# Fitting a nanobody to an antitoxin domain from Halomonas

This site asks a binder to satisfy two kinds of chemistry in a small area. Aromatic and aliphatic side chains, which can be shielded from water by close packing, lie beside glutamates, amides and the backbone of a loop, which need polar partners if they are buried. The surface belongs to the antitoxin Xre/MbcA/ParS-like toxin-binding domain-containing protein of a Halomonas bacterium, and the binder is a 123-residue nanobody (VHH).

Target sequence: MSISARKAVINSGEWLSAAQITELADPSASDPSAQPNRWKKKGQIFAIKHNGVNYYPGFALDSTAGYRPLKAVKEIIDIFKSTKGSWEMAFWFQSSNSWLGGLKPQNLLANDAQSVIFAARKEVEEIVHG

Starting nanobody sequence: QVQLVESGGGLVQAGGSLRLSCAASGRSFRVYVMAWFRQAPGKEREFVAAVFLGSPINYADSVKGRFTISRDNAKNTVFLQMNSLKPEDTAVYYCAAGRSPLGADNPDNADYWGQGTQVTVSS

Structure prediction before any mutation:
Amino acid sequence: MSISARKAVINSGEWLSAAQITELADPSASDPSAQPNRWKKKGQIFAIKHNGVNYYPGFALDSTAGYRPLKAVKEIIDIFKSTKGSWEMAFWFQSSNSWLGGLKPQNLLANDAQSVIFAARKEVEEIVHG
Amino acid sequence: QVQLVESGGGLVQAGGSLRLSCAASGRSFRVYVMAWFRQAPGKEREFVAAVFLGSPINYADSVKGRFTISRDNAKNTVFLQMNSLKPEDTAVYYCAAGRSPLGADNPDNADYWGQGTQVTVSS
Repeated sequence: MSISARKAVINSGEWLSAAQITELADPSASDPSAQPNRWKKKGQIFAIKHNGVNYYPGFALDSTAGYRPLKAVKEIIDIFKSTKGSWEMAFWFQSSNSWLGGLKPQNLLANDAQSVIFAARKEVEEIVHG
Repeated sequence: QVQLVESGGGLVQAGGSLRLSCAASGRSFRVYVMAWFRQAPGKEREFVAAVFLGSPINYADSVKGRFTISRDNAKNTVFLQMNSLKPEDTAVYYCAAGRSPLGADNPDNADYWGQGTQVTVSS
């Protein structure tokens, strides 16, 4: 992925370290990296790696449920796992999407997860068929 | 809402030192990446240093070895210790807060800004 595309991802929204997520969710936690790392290992969220550090998409976290990953994120990761790496998935989330009427998937994920899932399936169909 | 207030600026001779402070008010200060930027007359605002929790993330090359960023999370305060000051360090220094450690050196990623404090280094 190009340098300019990575810059677009970085500038498109909040990319949080595990320590930041823990500070938001439970500032008294003794191990600030344990829970986000576990979610990533279970495929419940993805991270982009930059200079050896994992950063998690703030748009994929549910601030009303202890900053746990939104349930739809696992399904979207599963849809993309054979076609997109983490940076390419991040770029898709911040890009205007014609299946979403020109809106960005990251802006709809919390409130219209089914439309974002549909758009992810259409994206994979376009890669495979055309 | 986060409000940021800088202090500690002033006039100092070349080779001298100053310590800037940035007092933050508002919820969840610890979640923010805190940064210092500076702007000299006729120049673009430039990155100086950033810190997350208690660890520096990055320094501009022009200040490495001379400036030290730190923070006291219990007091919601960020500091910039500036040693071996040069006339080219003359600028308004701004405290900034953002949520993303990636791109902390990009002023467009800051959510909140202080009013600035003037630092003038005489030759």

All structures and binding effects described here are predicted by computation, and none has been measured in a laboratory. Residues are numbered sequentially along each chain, without an antibody numbering scheme. Each variant makes one change to the parent sequence, meaning the best design so far, and is compared with it. The starting nanobody has no reliably predicted placement on the target.

## 1. D to L at position 111

Changing D to L at position 111, in CDR3, is computed to be favorable. L111 makes no consistent contact with the target, and the starting design offers no dependable pose for comparison, so contacts do not explain the gain. Removing a negative charge may help near a site that carries glutamates, or leucine may alter how the loop sits. L111 enters the parent sequence.

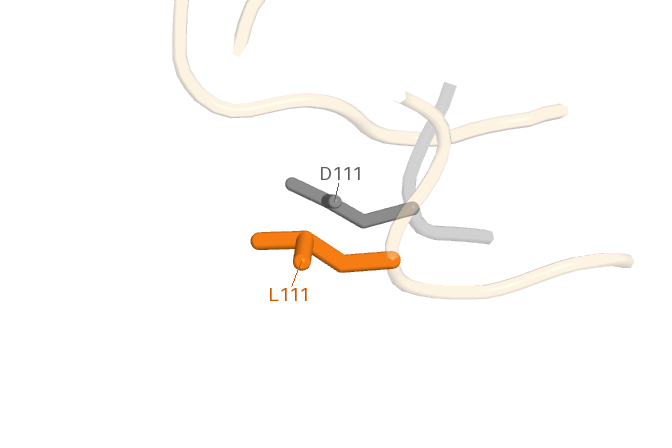
D to L at position 111, with the old side chain gray and the new one orange; target residues, blue in close-ups, are too distant to appear here. The close-ups each come from a single predicted structure, whose polar contacts are dashed; the discussion ignores those that don't recur across predictions.

## 2. L to Y at position 102

The change from L to Y at position 102, also in CDR3, is computed to be strongly unfavorable. In the parent sequence, L102 nestles against target I10, W15, H50 and Y55, a largely hydrophobic and aromatic cluster. With tyrosine, the nanobody can no longer be placed with confidence. The cluster probably suits a compact aliphatic group better than a longer, rigid ring with a hydroxyl to satisfy. L102 stays.

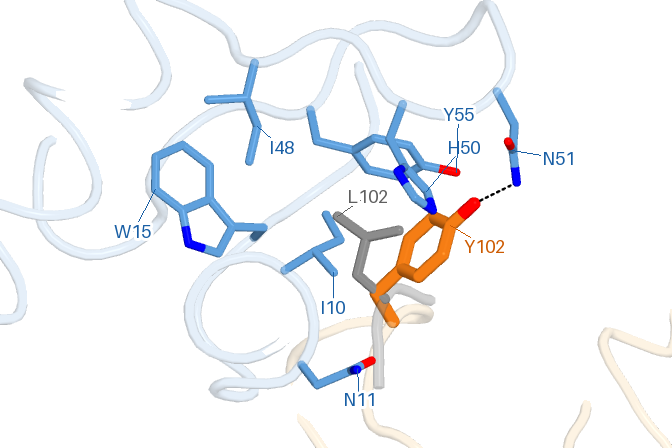
L to Y at position 102, among target residues including I10, W15, H50 and Y55.

## 3. N to R at position 106

In CDR3, N to R at position 106 is computed to be favorable. Asparagine only grazes target N11, whereas arginine rests against it. The longer side chain plausibly spans a gap that asparagine leaves open, and no salt bridge appears. The parent sequence now carries R106 along with L111.

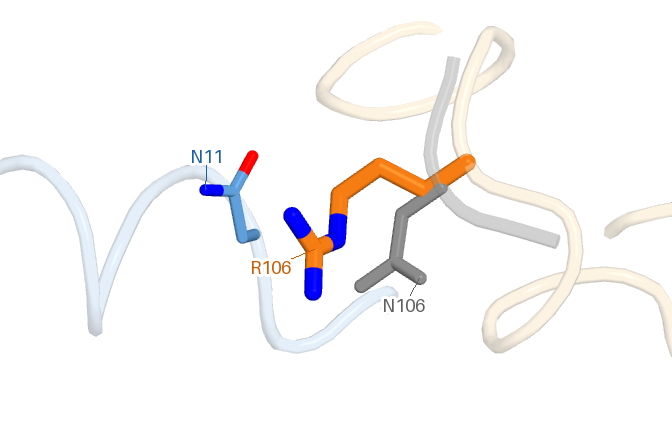
N to R at position 106, beside target N11.

## 4. R to D at position 30

Reversing a CDR1 charge, R to D at position 30, is computed to be highly unfavorable. R30 lies against target E23, a helix residue, and forms a salt bridge with it. The aspartate variant has no trustworthy pose. In the old arrangement it would bring one carboxylate toward another, so repulsion is a likely cause. R30 is retained.

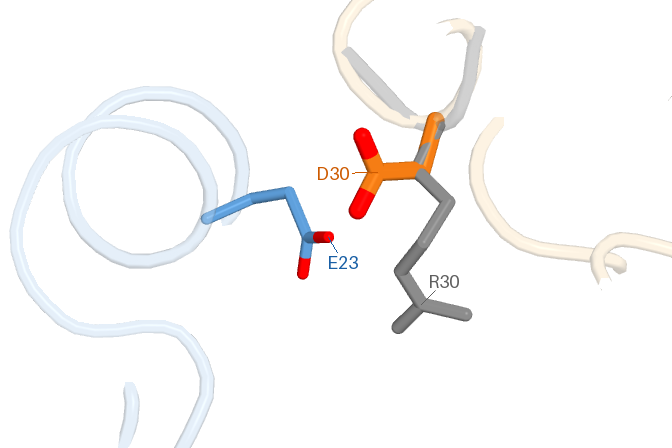
R to D at position 30 near target E23, with the variant laid onto the earlier design's pose.

## 5. N to S at position 109

The variant with N to S at position 109, in CDR3, is computed to be strongly unfavorable. N109 hydrogen-bonds to the backbone of target N11, while serine keeps no stable contact. Binder S100 also loses its packing against target G13, and a new hydrogen bond from binder R106 to target N11 does not compensate. Serine is polar but apparently too short to make a bond that helps hold the loop in place. The parent sequence keeps N109.

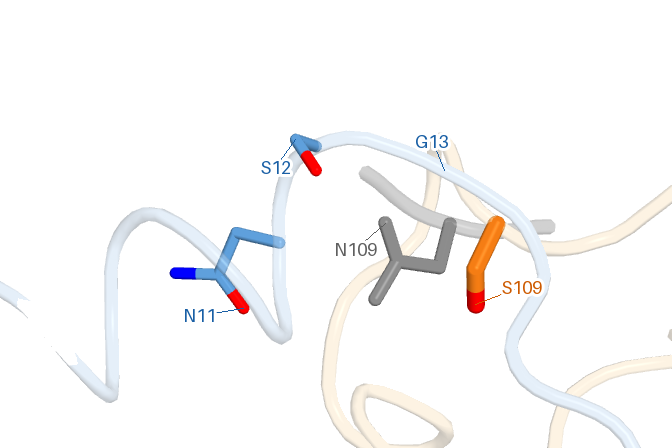
N to S at position 109, with target N11, S12 and G13.

## 6. G to F at position 103

At position 103 of CDR3, G to F is computed to be very unfavorable. The glycine just brushes target I10 and N11, and with phenylalanine no reliable binding arrangement emerges. Light contact need not mean spare room: the ring may crowd the target, or the loop may need a backbone shape that glycine adopts most easily. G103 remains.

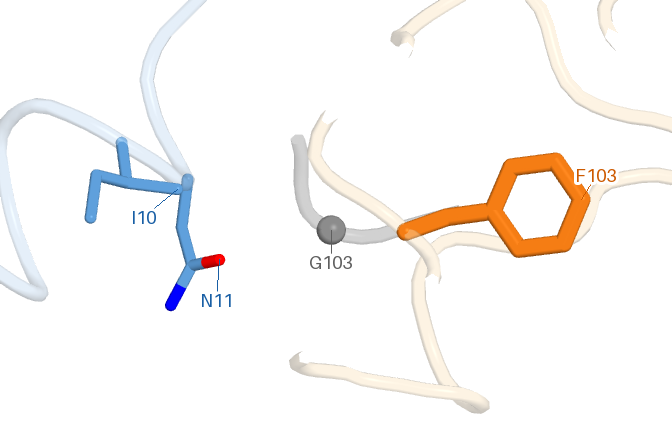
G to F at position 103, next to target I10 and N11.

## 7. F to L at position 52

In CDR2, F to L at position 52 is computed to be strongly favorable. F52 contacts both A19 and Q20 on a target helix. L52 keeps the contact with Q20, and its binder neighbor L53 now settles against A19. The smaller side chain may let CDR2 fit the helix more comfortably, with two leucines sharing the surface. L52 joins R106 and L111 in the parent sequence.

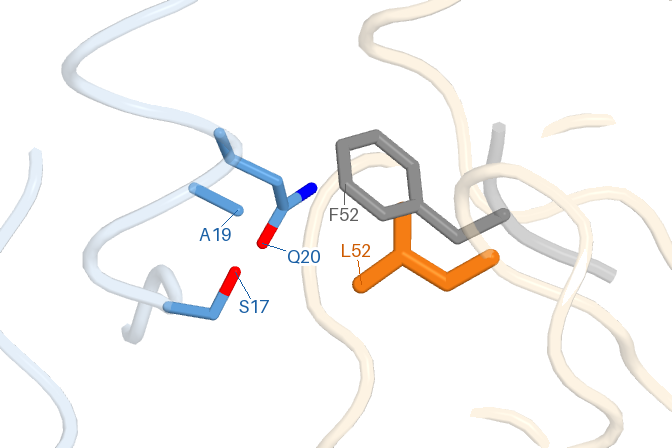
F to L at position 52, with target S17, A19 and Q20.

## 8. V to W at position 33

Changing V to W at position 33, in CDR1, is computed to be unfavorable. Valine makes only marginal contact with target Q20, and tryptophan, for all its size, makes no lasting contact. Binder L53 gains packing against Q20, but binder N109 loses its hydrogen bond to the target N11 backbone. The large ring seems to disturb the surrounding loops without adding useful surface. V33 stays.

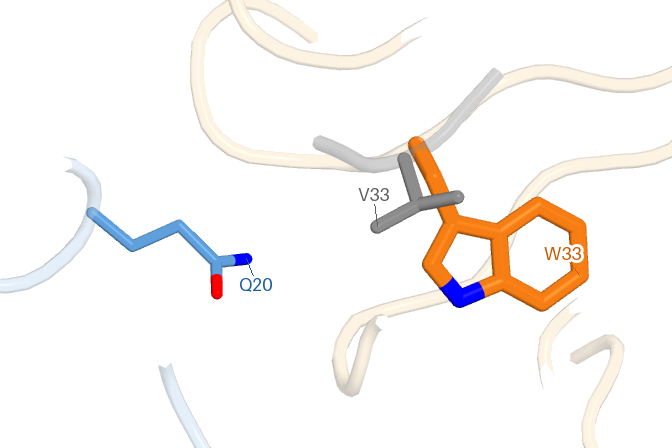
V to W at position 33, near target Q20.

## 9. S to F at position 100

The CDR3 change S to F at position 100 is computed to be unfavorable by a wide margin. S100 fits against target G13 and W15 and hydrogen-bonds to the W15 backbone. Phenylalanine covers more of that loop, touching G13, E14, W15 and L16, but the hydrogen bond disappears, as does the one from binder N109 to target N11. Broader packing apparently cannot repay the loss of these backbone bonds. S100 is kept.

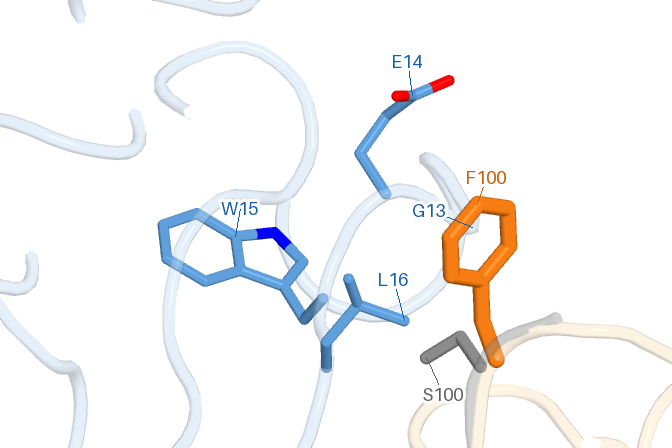
S to F at position 100, against target G13, E14, W15 and L16.

## 10. V to I at position 33

Back in CDR1, V to I at position 33 is computed to be unfavorable. Isoleucine skims target Q20 just as valine does, so the contacts leave the result unexplained. Taken with the tryptophan variant, it suggests that extra bulk is poorly accommodated here, even a single carbon. The parent sequence is unchanged.

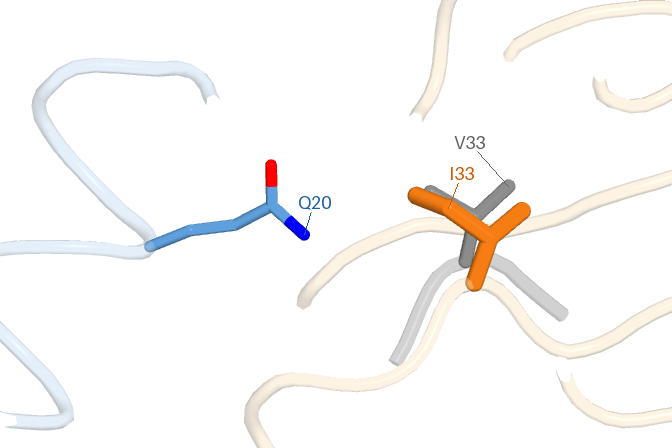
V to I at position 33, near target Q20.

## 11. S to Y at position 100

With S to Y at position 100, the effect is computed to be strongly unfavorable. Like phenylalanine, tyrosine spreads across target G13, E14, W15 and L16 and gives up serine's bond to the W15 backbone. The bond between binder N109 and target N11 is again lost. Tyrosine has a hydroxyl, but it presumably sits too far from the main chain to stand in for serine's. The change is not carried forward.

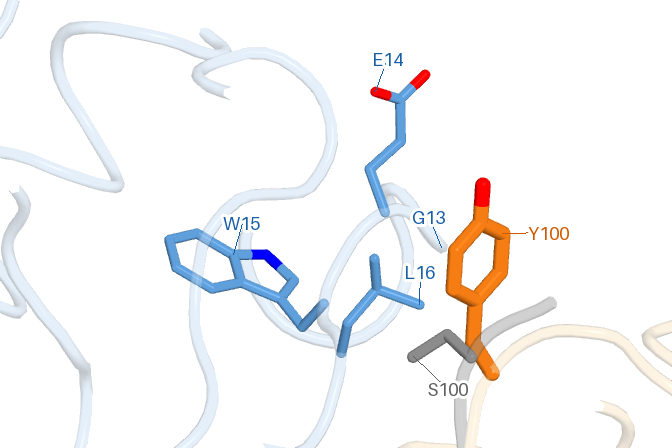
S to Y at position 100, against target G13, E14, W15 and L16.

## 12. R to N at position 30

The CDR1 change R to N at position 30 is computed to be roughly neutral. Asparagine still lies against target E23 and replaces the salt bridge with a hydrogen bond. Set beside the aspartate variant, this suggests that a neutral donor serves E23 about as well as a positive charge, while an acid does not. With no clear gain, R30 stays in the parent sequence.

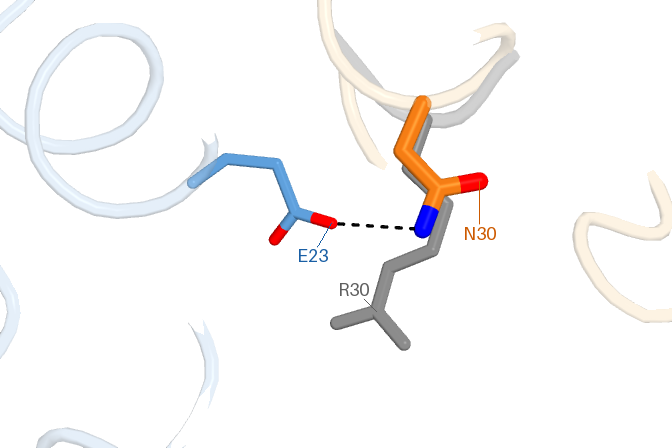
R to N at position 30, beside target E23.

## 13. R to M at position 106

At position 106 in CDR3, R to M is computed to make little difference. Methionine leans on target N11 as arginine does. Since an uncharged chain matches arginine, and the shorter asparagine does less well, reach probably matters more here than charge. R106 is retained.

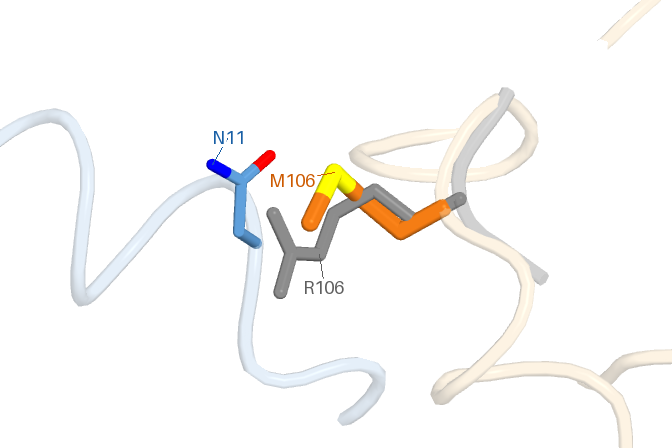
R to M at position 106, beside target N11.

## 14. G to L at position 103

Changing G to L at position 103 is computed to be highly unfavorable. Glycine's light touch on target I10 and N11 gives way to no persistent contact. Elsewhere in CDR3, R99 gains packing against target E14 and P101 against target Q20, while S100 loses its packing against target G13 and W15. Both leucine and phenylalanine thus appear to upset the seating of the loop, and G103 stays.

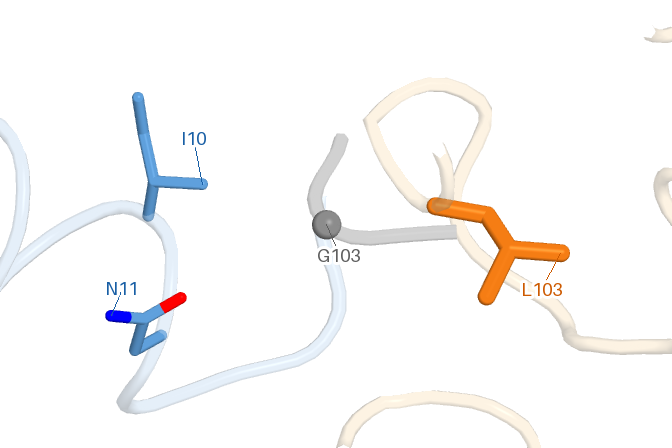
G to L at position 103, next to target I10 and N11.

## 15. S to M at position 100

The variant with S to M at position 100 is computed to be strongly unfavorable. The nanobody shifts on the target, and methionine meets target E14, L16 and G58 in place of G13 and W15. Serine's bond to the W15 backbone is gone, and binder R106 and N109 lose their respective packing and hydrogen bond with target N11. A flexible chain fares poorly just as the rings do, which points to a need for a small hydrogen-bonding residue. S100 remains.

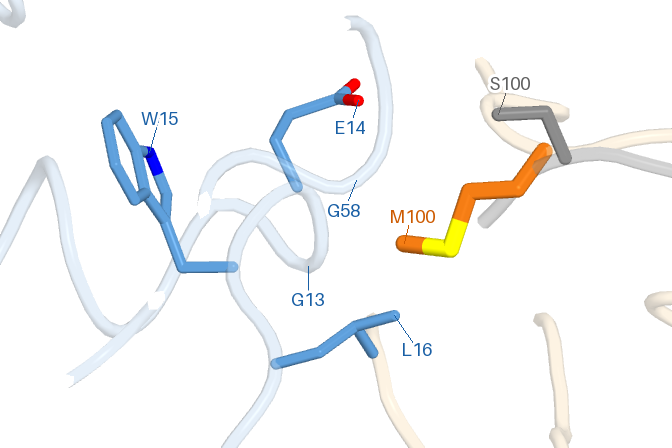
S to M at position 100 with target G13, E14, W15, L16 and G58, the old binder laid onto the new pose.

## The resulting design and what the predictions favor

The best design combines D to L at position 111, N to R at position 106 and F to L at position 52. It is computed to be far more favorable than the start, although its interface is predicted with only moderate confidence.

Final nanobody sequence: QVQLVESGGGLVQAGGSLRLSCAASGRSFRVYVMAWFRQAPGKEREFVAAVLLGSPINYADSVKGRFTISRDNAKNTVFLQMNSLKPEDTAVYYCAAGRSPLGADRPDNALYWGQGTQVTVSS

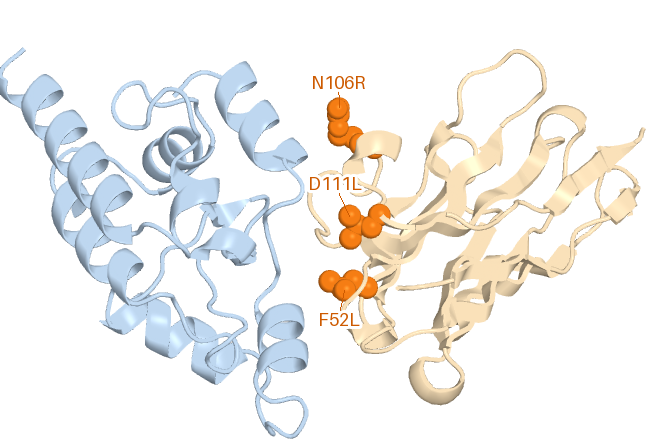
The whole final complex, with the target pale blue, the binder pale orange and the side chains that differ from the start as orange spheres.

CDR3 carries most of the modelled interface. The predictions favor leucine at position 102 for the cluster of target I10, W15, H50 and Y55, with glycine beside it at 103. They favor serine at 100 and asparagine at 109, which bond to the target backbone at W15 and N11, and a long side chain at 106, either arginine or methionine. Leucine is preferred to aspartate at 111 despite lacking a steady contact. Binder R99 and P101 also meet target L16 and Y55 respectively, but no variant tests them.

CDR1 and CDR2 cover the target helix bearing A19, Q20, E23 and L24. Here the predictions favor leucine over phenylalanine at position 52, valine over larger residues at 33, and a hydrogen-bond donor at 30, either arginine or asparagine. Binder V31, also untested, lies against target Q20 and L24 and bonds to Q20 through its backbone.

The changes to avoid, by these predictions, are an acid at position 30, tyrosine at 102, shortening 109 to serine, and added bulk at 33, 100 or 103. On this surface, side chains that fit closely and preserve the hydrogen bonds to the target backbone are expected to do better than larger ones that merely touch more of it.